# Reading a nanobody's interface with a DUF1579 protein

The starting design is a 126-residue nanobody modelled against a DUF1579 domain-containing protein from Chitinophaga lutea. All structures and binding effects here come from calculation, not experiment.

Target sequence: MAHMPMAAEWFRFIFTAYSISSHMQRNPALETLVGTWRTTGQLVADPSRQLEGTDSYEWYEGSSLLLHRIAVTMGTEPVIGLEIISYDEELRHFSMHHFDAAGRLQVSAGSFHDNAWTFTSASERGIFTFSSNAQVLSGTWEKLSDNNKWEPWLAVRLEKQ

Starting nanobody: QVQLQESGGGLVMTGGSLRLSCAVSGRISYLFGLAWFRQAPGKEREFVSGMRVFTEGTYSADSVKDRFTISRDKTKNTVYLQMNSLKPEDTAVYYCAARRLGVGDDSDGPENYDYWGQGTQVTVSS

Structure prediction before any mutation:
Amino acid sequence: MAHMPMAAEWFRFIFTAYSISSHMQRNPALETLVGTWRTTGQLVADPSRQLEGTDSYEWYEGSSLLLHRIAVTMGTEPVIGLEIISYDEELRHFSMHHFDAAGRLQVSAGSFHDNAWTFTSASERGIFTFSSNAQVLSGTWEKLSDNNKWEPWLAVRLEKQ
Amino acid sequence: QVQLQESGGGLVMTGGSLRLSCAVSGRISYLFGLAWFRQAPGKEREFVSGMRVFTEGTYSADSVKDRFTISRDKTKNTVYLQMNSLKPEDTAVYYCAARRLGVGDDSDGPENYDYWGQGTQVTVSS
């Protein structure tokens, strides 16, 4: 590399300033999720309808972003998803952006307290509690019905691998 | 974050009608609910009518459920309160409010709402 152009120097400066800003501290609550989990579950209304698969959480490179991969099967139907999780300092909640297999986005807010995660979207919510040894995370998803009532629909259990 | 701006208040005779508007702007993707509250002099702020953003289901306090209707125009990001058959006891400052995903409990108390407008006065004369 003989000589750097002026545009490259400006780009490096802007990148450095942005990188310092984007290397905010990782929120330690997210560390409770890190790892690979064996997932099982069943429909509340029909427990013979079961799901099985994996959920994995990992920090994306050296960033404060947590990458969540969902790969489960309900009966014979695969359900995959990709979720990006971060802490929003302004809103003071965990920001969750979930993309399904078709690329459809669902936005959720998360909170952690009393050894439990609460996840809430506009149409679904769930409270998931850790076992005493933190090797199991379990809870029940609820759907918001046409009558504006939260109805349990999917019970889930994650076991750390 | 989220800004709420009410308009449409004023003086109206008993039996009359009035429509309030609330412009909603900012980071609205994390909103769960929108509502109208009111506060008469010397009283606590009370829930009037609300809606869930996703289902658009609406609900109103018993005292107004037959006379007031909340609605929303998504293309203009505007929430409305249509008030019919107005009574002197409806006289109050009316506030537009919004609540975020996962904040508060399932009740309609004002403590569960994160964002508030400045209010608009409604006066119903006999």
């Amino acid at each position: 590399m003989a000589h750097m152009p002026m545009a490259a120097e400006w780009f490096r400066f802007i990148f450095t300033a942005y990188s310092i800003s984007s290397h905010m501290q990782r929120n330690p609550a997210l560390e409770t999720l890190v790892g690979t989990w064996r997932t099982t579950g069943q429909l509340v209304a029909d427990p013979s309808r079961q799901l099985e698969g994996t959920d994995s959480y990992e920090w994306y490179e050296g960033s404060s972003l947590l990458l969540h991969r969902i790969a489960v099967t309900m009966g014979t139907e695969p359900v995959i998803g990709l979720e990006i999780i971060s802490y929003d300092e302004e809103l003071r909640h965990f920001s969750m952006h979930h993309f399904d297999a078709a690329g459809r986005l669902q936005v959720s807010a998360g909170s952690f307290h009393d050894n439990a995660w609460t996840f809430t979207s506009a149409s679904e919510r769930g409270i998931f509690t850790f076992s005493s040894n933190a090797q199991v995370l379990s809870g029940t998803w609820e759907k918001l019905s046409d009558n504006n009532k939260w109805e349990p629909w999917l019970a889930v259990r994650l076991e750390k691998q | 974050q989220v800004q709420l701006q009410e308009s449409g208040g004023g003086l109206v005779m008993t039996g009359g009608s009035l429509r309030l508007s609330c412009a909603v702007s900012g980071r609205i993707s994390y909103l769960f609910g929108l509502a109208w509250f009111r506060q008469a002099p010397g009283k606590e702020r009370e829930f009037v009518s609300g809606m869930r953003v996703f289902t658009e289901g609406t609900y109103s306090a018993d005292s107004v459920k037959d006379r007031f209707t909340i609605s929303r125009d998504k293309t203009k990001n505007t929430v409305y309160l249509q008030m019919n058959s107005l009574k002197p006891e409806d006289t109050a400052v009316y506030y537009c409010a919004a609540r975020r995903l996962g904040v508060g409990d399932d009740s309609d108390g004002p403590e569960n709402y994160d964002y508030w407008g400045q209010g608009t006065q409604v006066t119903v004369s006999s």

Numbering runs sequentially along each chain, without an antibody scheme. The nanobody lies across target strands and neighboring loops. In CDR1, R27 forms salt bridges with target D88 and E90, while Y30 rests on target L91, H93, V107 and S108. CDR2 reaches target A122, S123, L144 and N148. In CDR3, L101 covers target S108, S121 and A122, and D106 pairs with target R125.

Every replacement is in the nanobody and is made on the template, the best design so far.

## Design 1

Nanobody F32 lies against target W150, F54 covers target A122 and S123, and G104 has no steady partner. What do F32L, F54A and G104T do together?

Prediction: Computed binding goes down, and the template stays. The variant has no reliable placement. Removing two aromatic rings may sacrifice packing, though the three effects cannot be separated.

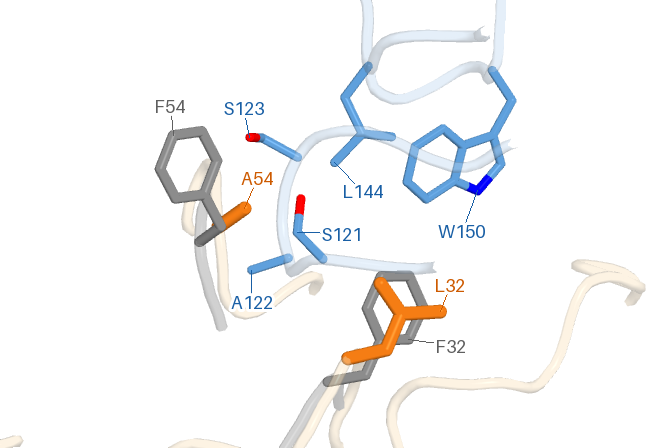
F54A and F32L near target A122, S123 and W150, with old side chains gray, new ones orange and target residues blue. Each close-up shows one of several predicted models, with close polar atoms joined by dashes; some don't hold up in repeat predictions, and the text doesn't count them.

## Design 2

In CDR2, R52 and G57 only graze target N148. How do R52N and G57N fare?

Prediction: The pair is disfavored by the calculation, which leaves its position uncertain. Such faint contacts explain little, although replacing glycine may restrict the loop's backbone.

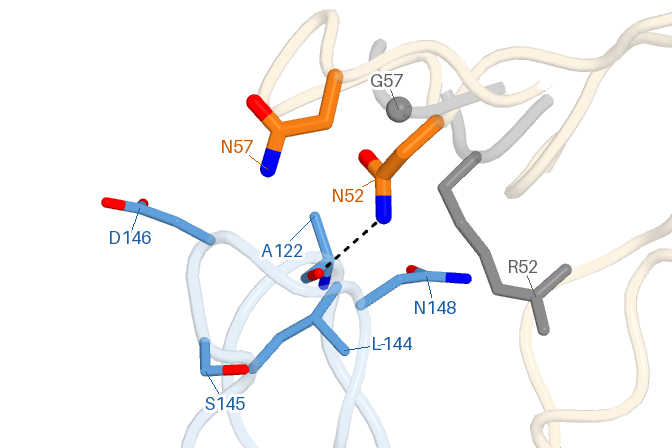
R52N and G57N beside target L144 and N148.

## Design 3

F32 touches target W150, while V103 and D108 in CDR3 make no lasting contact. What follows from F32L, V103L and D108E?

Prediction: This design is far superior by the score and becomes the template. L32 meets target A122, and L103 settles against target T118, T120, R125 and I127. E108 stays free, and D106 loses its salt bridge to target R125. Leucine's extra reach at 103 plausibly buries more strand surface, but no replacement is tested alone.

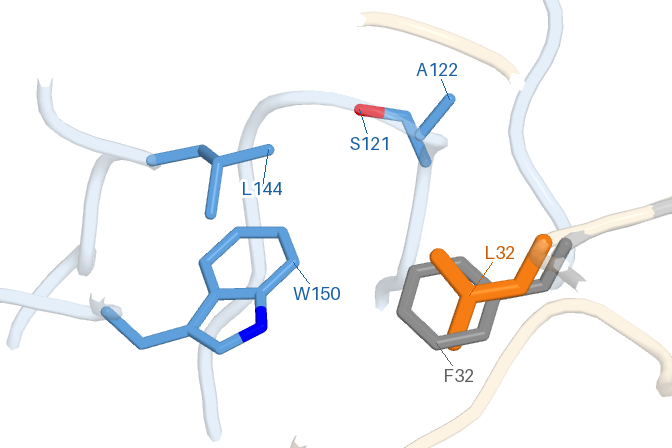
F32L among target S121, A122, L144 and W150.

## Design 4

Y30 now lies on target L91, H93, S95 and V107, hydrogen bonding to S95 and H97. L32 touches target A122. Where do Y30L and L32I lead?

Prediction: Computed binding falls sharply, with no dependable pose. Leucine lacks tyrosine's hydroxyl and flat ring, which may matter on this partly polar patch.

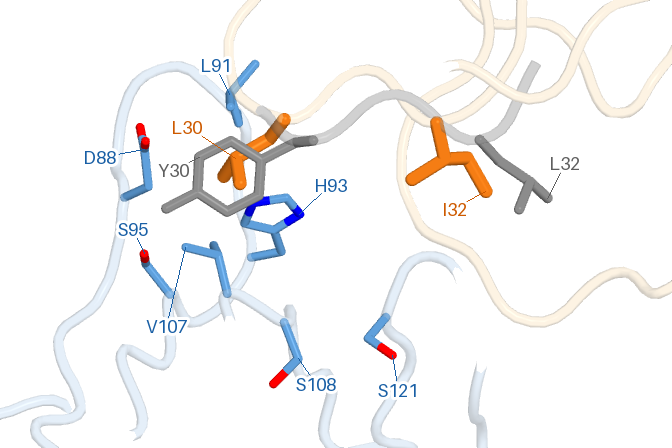
Y30L and L32I near target H93, S95, V107 and S121.

## Design 5

S29 brushes target V107, L32 contacts target A122, and R100 hydrogen bonds to target H93 and the backbone of L91. What happens with S29L, L32F and R100D?

Prediction: The variant is predicted to bind far worse and cannot be placed with confidence. Aspartate cannot donate arginine's hydrogen bonds and brings negative charge toward target E90, a possible contributor.

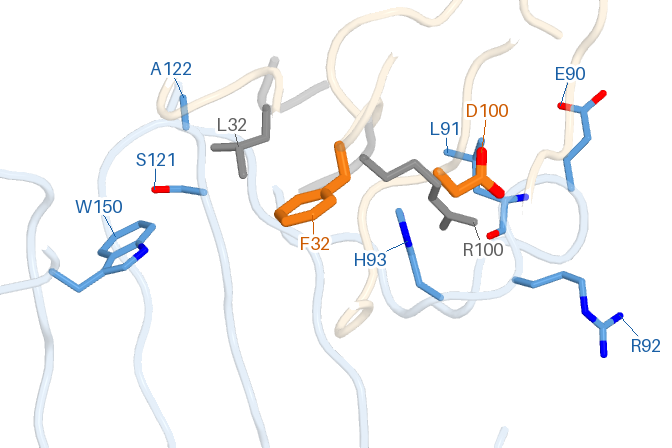
R100D and L32F with target E90, L91, H93 and W150.

## Design 6

In this template, R52 lies against target N148 and hydrogen bonds to it, while L103 covers target T118, T120, R125 and I127. How do R52L and L103N compare?

Prediction: The calculation strongly disfavors them and settles on no clear arrangement. Polar asparagine probably substitutes poorly for leucine beside target I127, and the change at 52 may add to the cost.

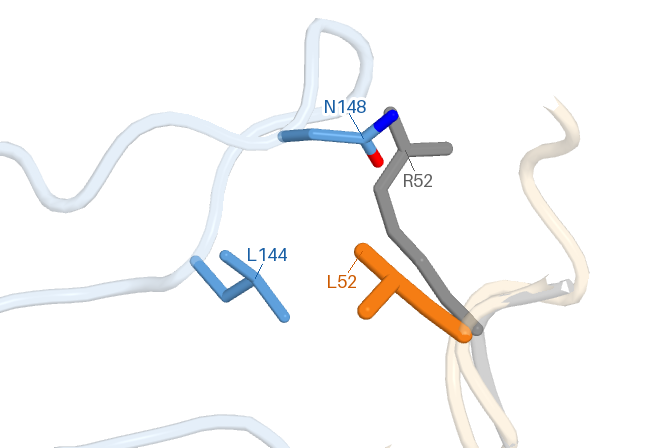
R52L next to target L144 and N148.

## Design 7

Y30 hydrogen bonds to target S95 and H97, and R52 to target N148. What comes of Y30R with R52L?

Prediction: This design is far inferior by the score, its docking unresolved. Arginine can donate hydrogen bonds, but its flexible, charged chain may not fill the space of a tyrosine ring. R52L again clouds the attribution.

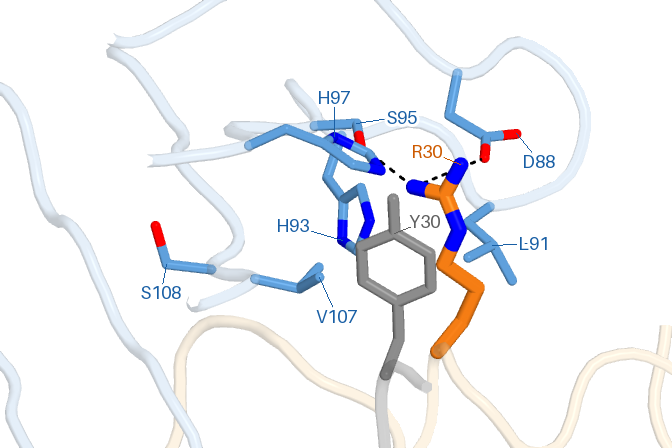
Y30R facing target L91, H93, S95 and H97.

## Design 8

R52 contacts target N148, whereas G109 has no regular partner. What is the effect of R52Y and G109S?

Prediction: Computed binding goes up, and both enter the template. Y52 rests on target L144 as well as N148, and nanobody T58 gains a backbone hydrogen bond to N148. S109 remains uninvolved. The ring's added packing may outweigh arginine's lost hydrogen bond, though serine could help indirectly.

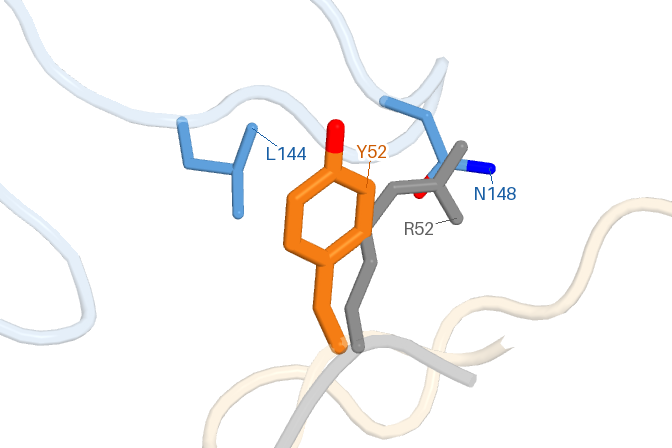
R52Y alongside target L144 and N148.

## Design 9

L101 spans target S108, A109, T120, S121 and A122, and D105 now forms a salt bridge with target R125. How does the design respond to L101Q and D105Q?

Prediction: Much worse binding is predicted, without a trustworthy pose. One glutamine puts an amide where leucine covered small side chains, and the other removes a complementary charge. Either could be costly.

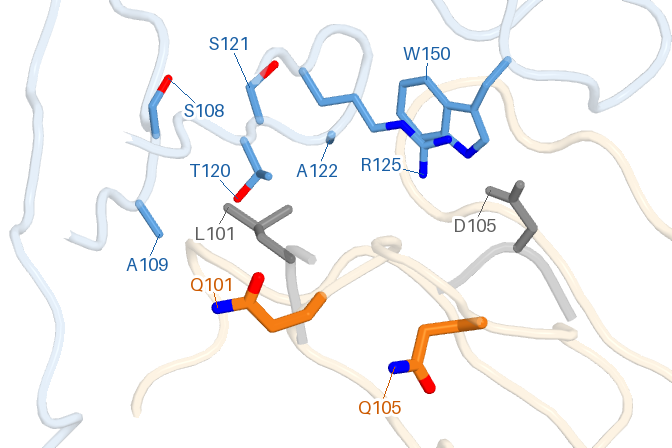
L101Q and D105Q, overlaid on the template's pose, near target S108, T120, A122 and R125.

## Design 10

L32 sits against target A122 and W150, F54 covers target A122 and S123, and G57 skims target N148. What do L32E, F54P and G57N bring?

Prediction: Computed binding drops steeply, and the placement is doubtful. Glutamate introduces charge at a nonpolar contact, while proline removes an aromatic ring and may bend CDR2.

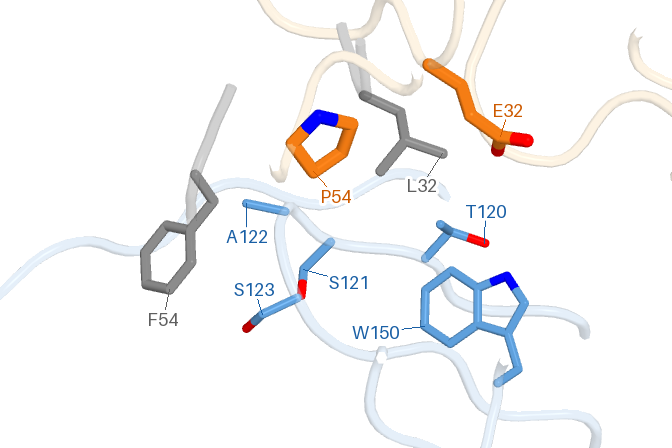
F54P and L32E around target A122, S123 and W150.

## Design 11

Y52 and T55 both touch target L144, and Y52 also meets target N148. How are Y52W and T55D received?

Prediction: They are heavily disfavored by the calculation, and no firm pose emerges. Tryptophan may be too bulky here, or aspartate poorly suited to lying against leucine.

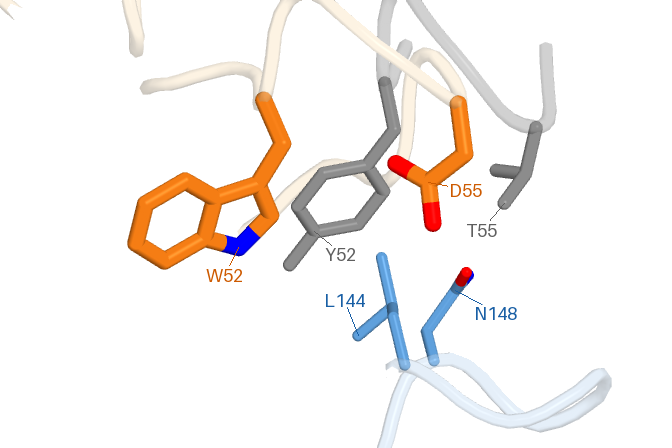
Y52W and T55D by target L144 and N148.

## Design 12

R27 pairs with target D88 and E90 and leans on L91, while L32 contacts target A122 and W150. What results from R27K and L32Y?

Prediction: By the score this design is far inferior, and its orientation is uncertain. Lysine keeps the charge but may bridge two carboxylates less readily than arginine. Tyrosine may also crowd the space leucine occupies.

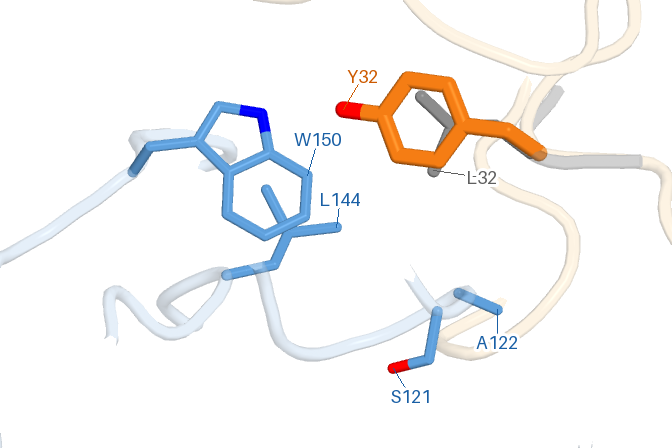
L32Y, superimposed on the template's pose, near target A122 and W150.

## Design 13

Y30 covers target L91, H93, S95, V107 and S108 and hydrogen bonds to S95 and H97. G57 scarcely meets target N148. What about Y30S with G57N?

Prediction: The design is expected to bind much worse, with no convincing placement. Serine keeps a hydroxyl but probably cannot carry it far enough. G57N, present in two earlier disfavored designs, may share responsibility.

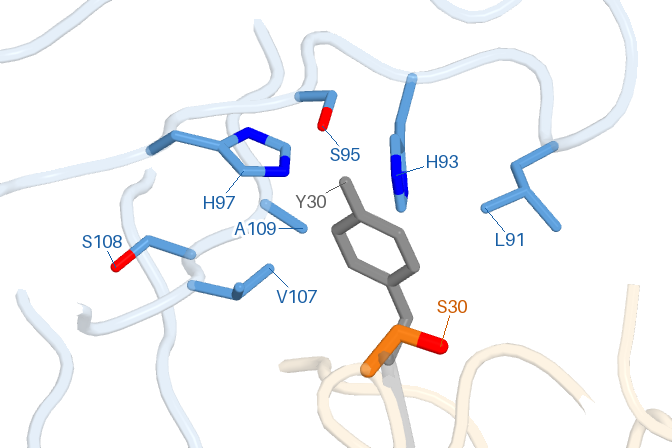
Y30S opposite target H93, S95, H97 and V107.

## Design 14

L32 rests on target A122 and W150, and V53 just reaches A122. What changes with L32I and V53T?

Prediction: Computed binding goes down greatly. I32 and T53 keep the same partners, but nanobody T58 loses its backbone hydrogen bond to target N148. A subtle shift in CDR2 is possible, yet the contacts hardly explain so large a drop.

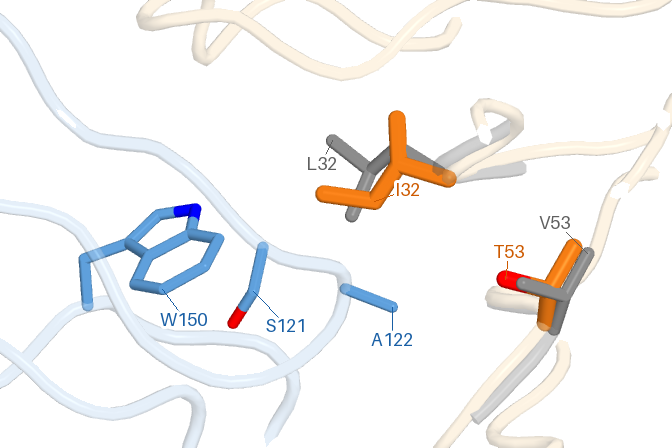
L32I and V53T near target S121, A122 and W150.

## Design 15

T58 hydrogen bonds through the backbone to target N148, which Y59 touches only lightly. What happens when T58V and Y59F each remove a hydroxyl?

Prediction: The calculation favors the pair, which joins the template. V58 retains the backbone bond and F59 the faint contact. The contacts do not account for the gain, though valine's preference for extended backbones might steady this segment.

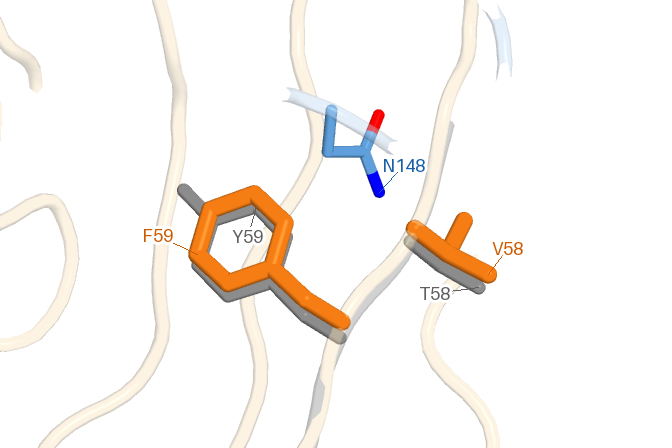
T58V and Y59F beside target N148.

## What the target wants from a binder

Design 15 is the best overall, predicted to bind far better than the start and modelled with a confident interface. It carries F32L, R52Y, T58V, Y59F, V103L, D108E and G109S.

Final nanobody: QVQLQESGGGLVMTGGSLRLSCAVSGRISYLLGLAWFRQAPGKEREFVSGMYVFTEGVFSADSVKDRFTISRDKTKNTVYLQMNSLKPEDTAVYYCAARRLGLGDDSESPENYDYWGQGTQVTVSS

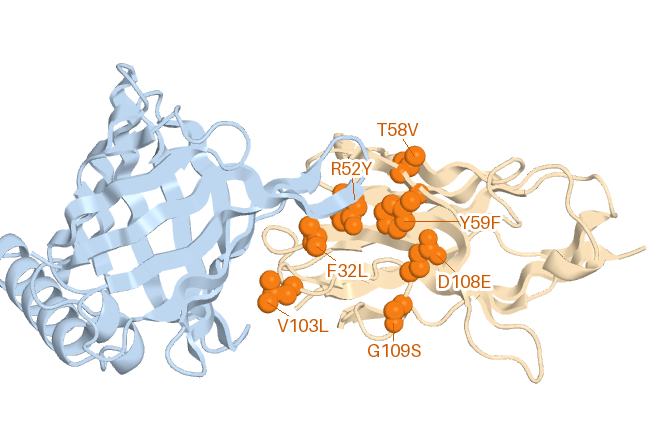
The final complex, with the target pale blue, the nanobody pale orange and side chains that differ from the start as orange spheres.

Because replacements always come in groups, preferences at single positions remain inferences. The predictions favor complementary charges on the nanobody: arginine at 27 for target D88 and E90, and aspartate at 105 for target R125. R100 supplies hydrogen bonds to target L91 and H93, and tyrosine at 30 combines broad ring contact with bonds to target S95 and H97.

Between these polar anchors, the predictions favor fitted, largely nonpolar surfaces. Leucines serve at 32 against target A122 and W150, at 101 over target S108, A109 and T120 to A122, and at 103 against target T118, R125 and I127. In CDR2, F54 covers target A122 and S123, Y52 and T55 meet target L144, and V58 holds a backbone bond to target N148.

The calculations disfavor designs that replace Y30 or F54, put polar side chains in place of the leucines, remove the anchoring charges or substitute G57. Even conservative replacements such as R27K, L32I and Y52W appear only in disfavored designs, suggesting that shape matters here as much as chemical class.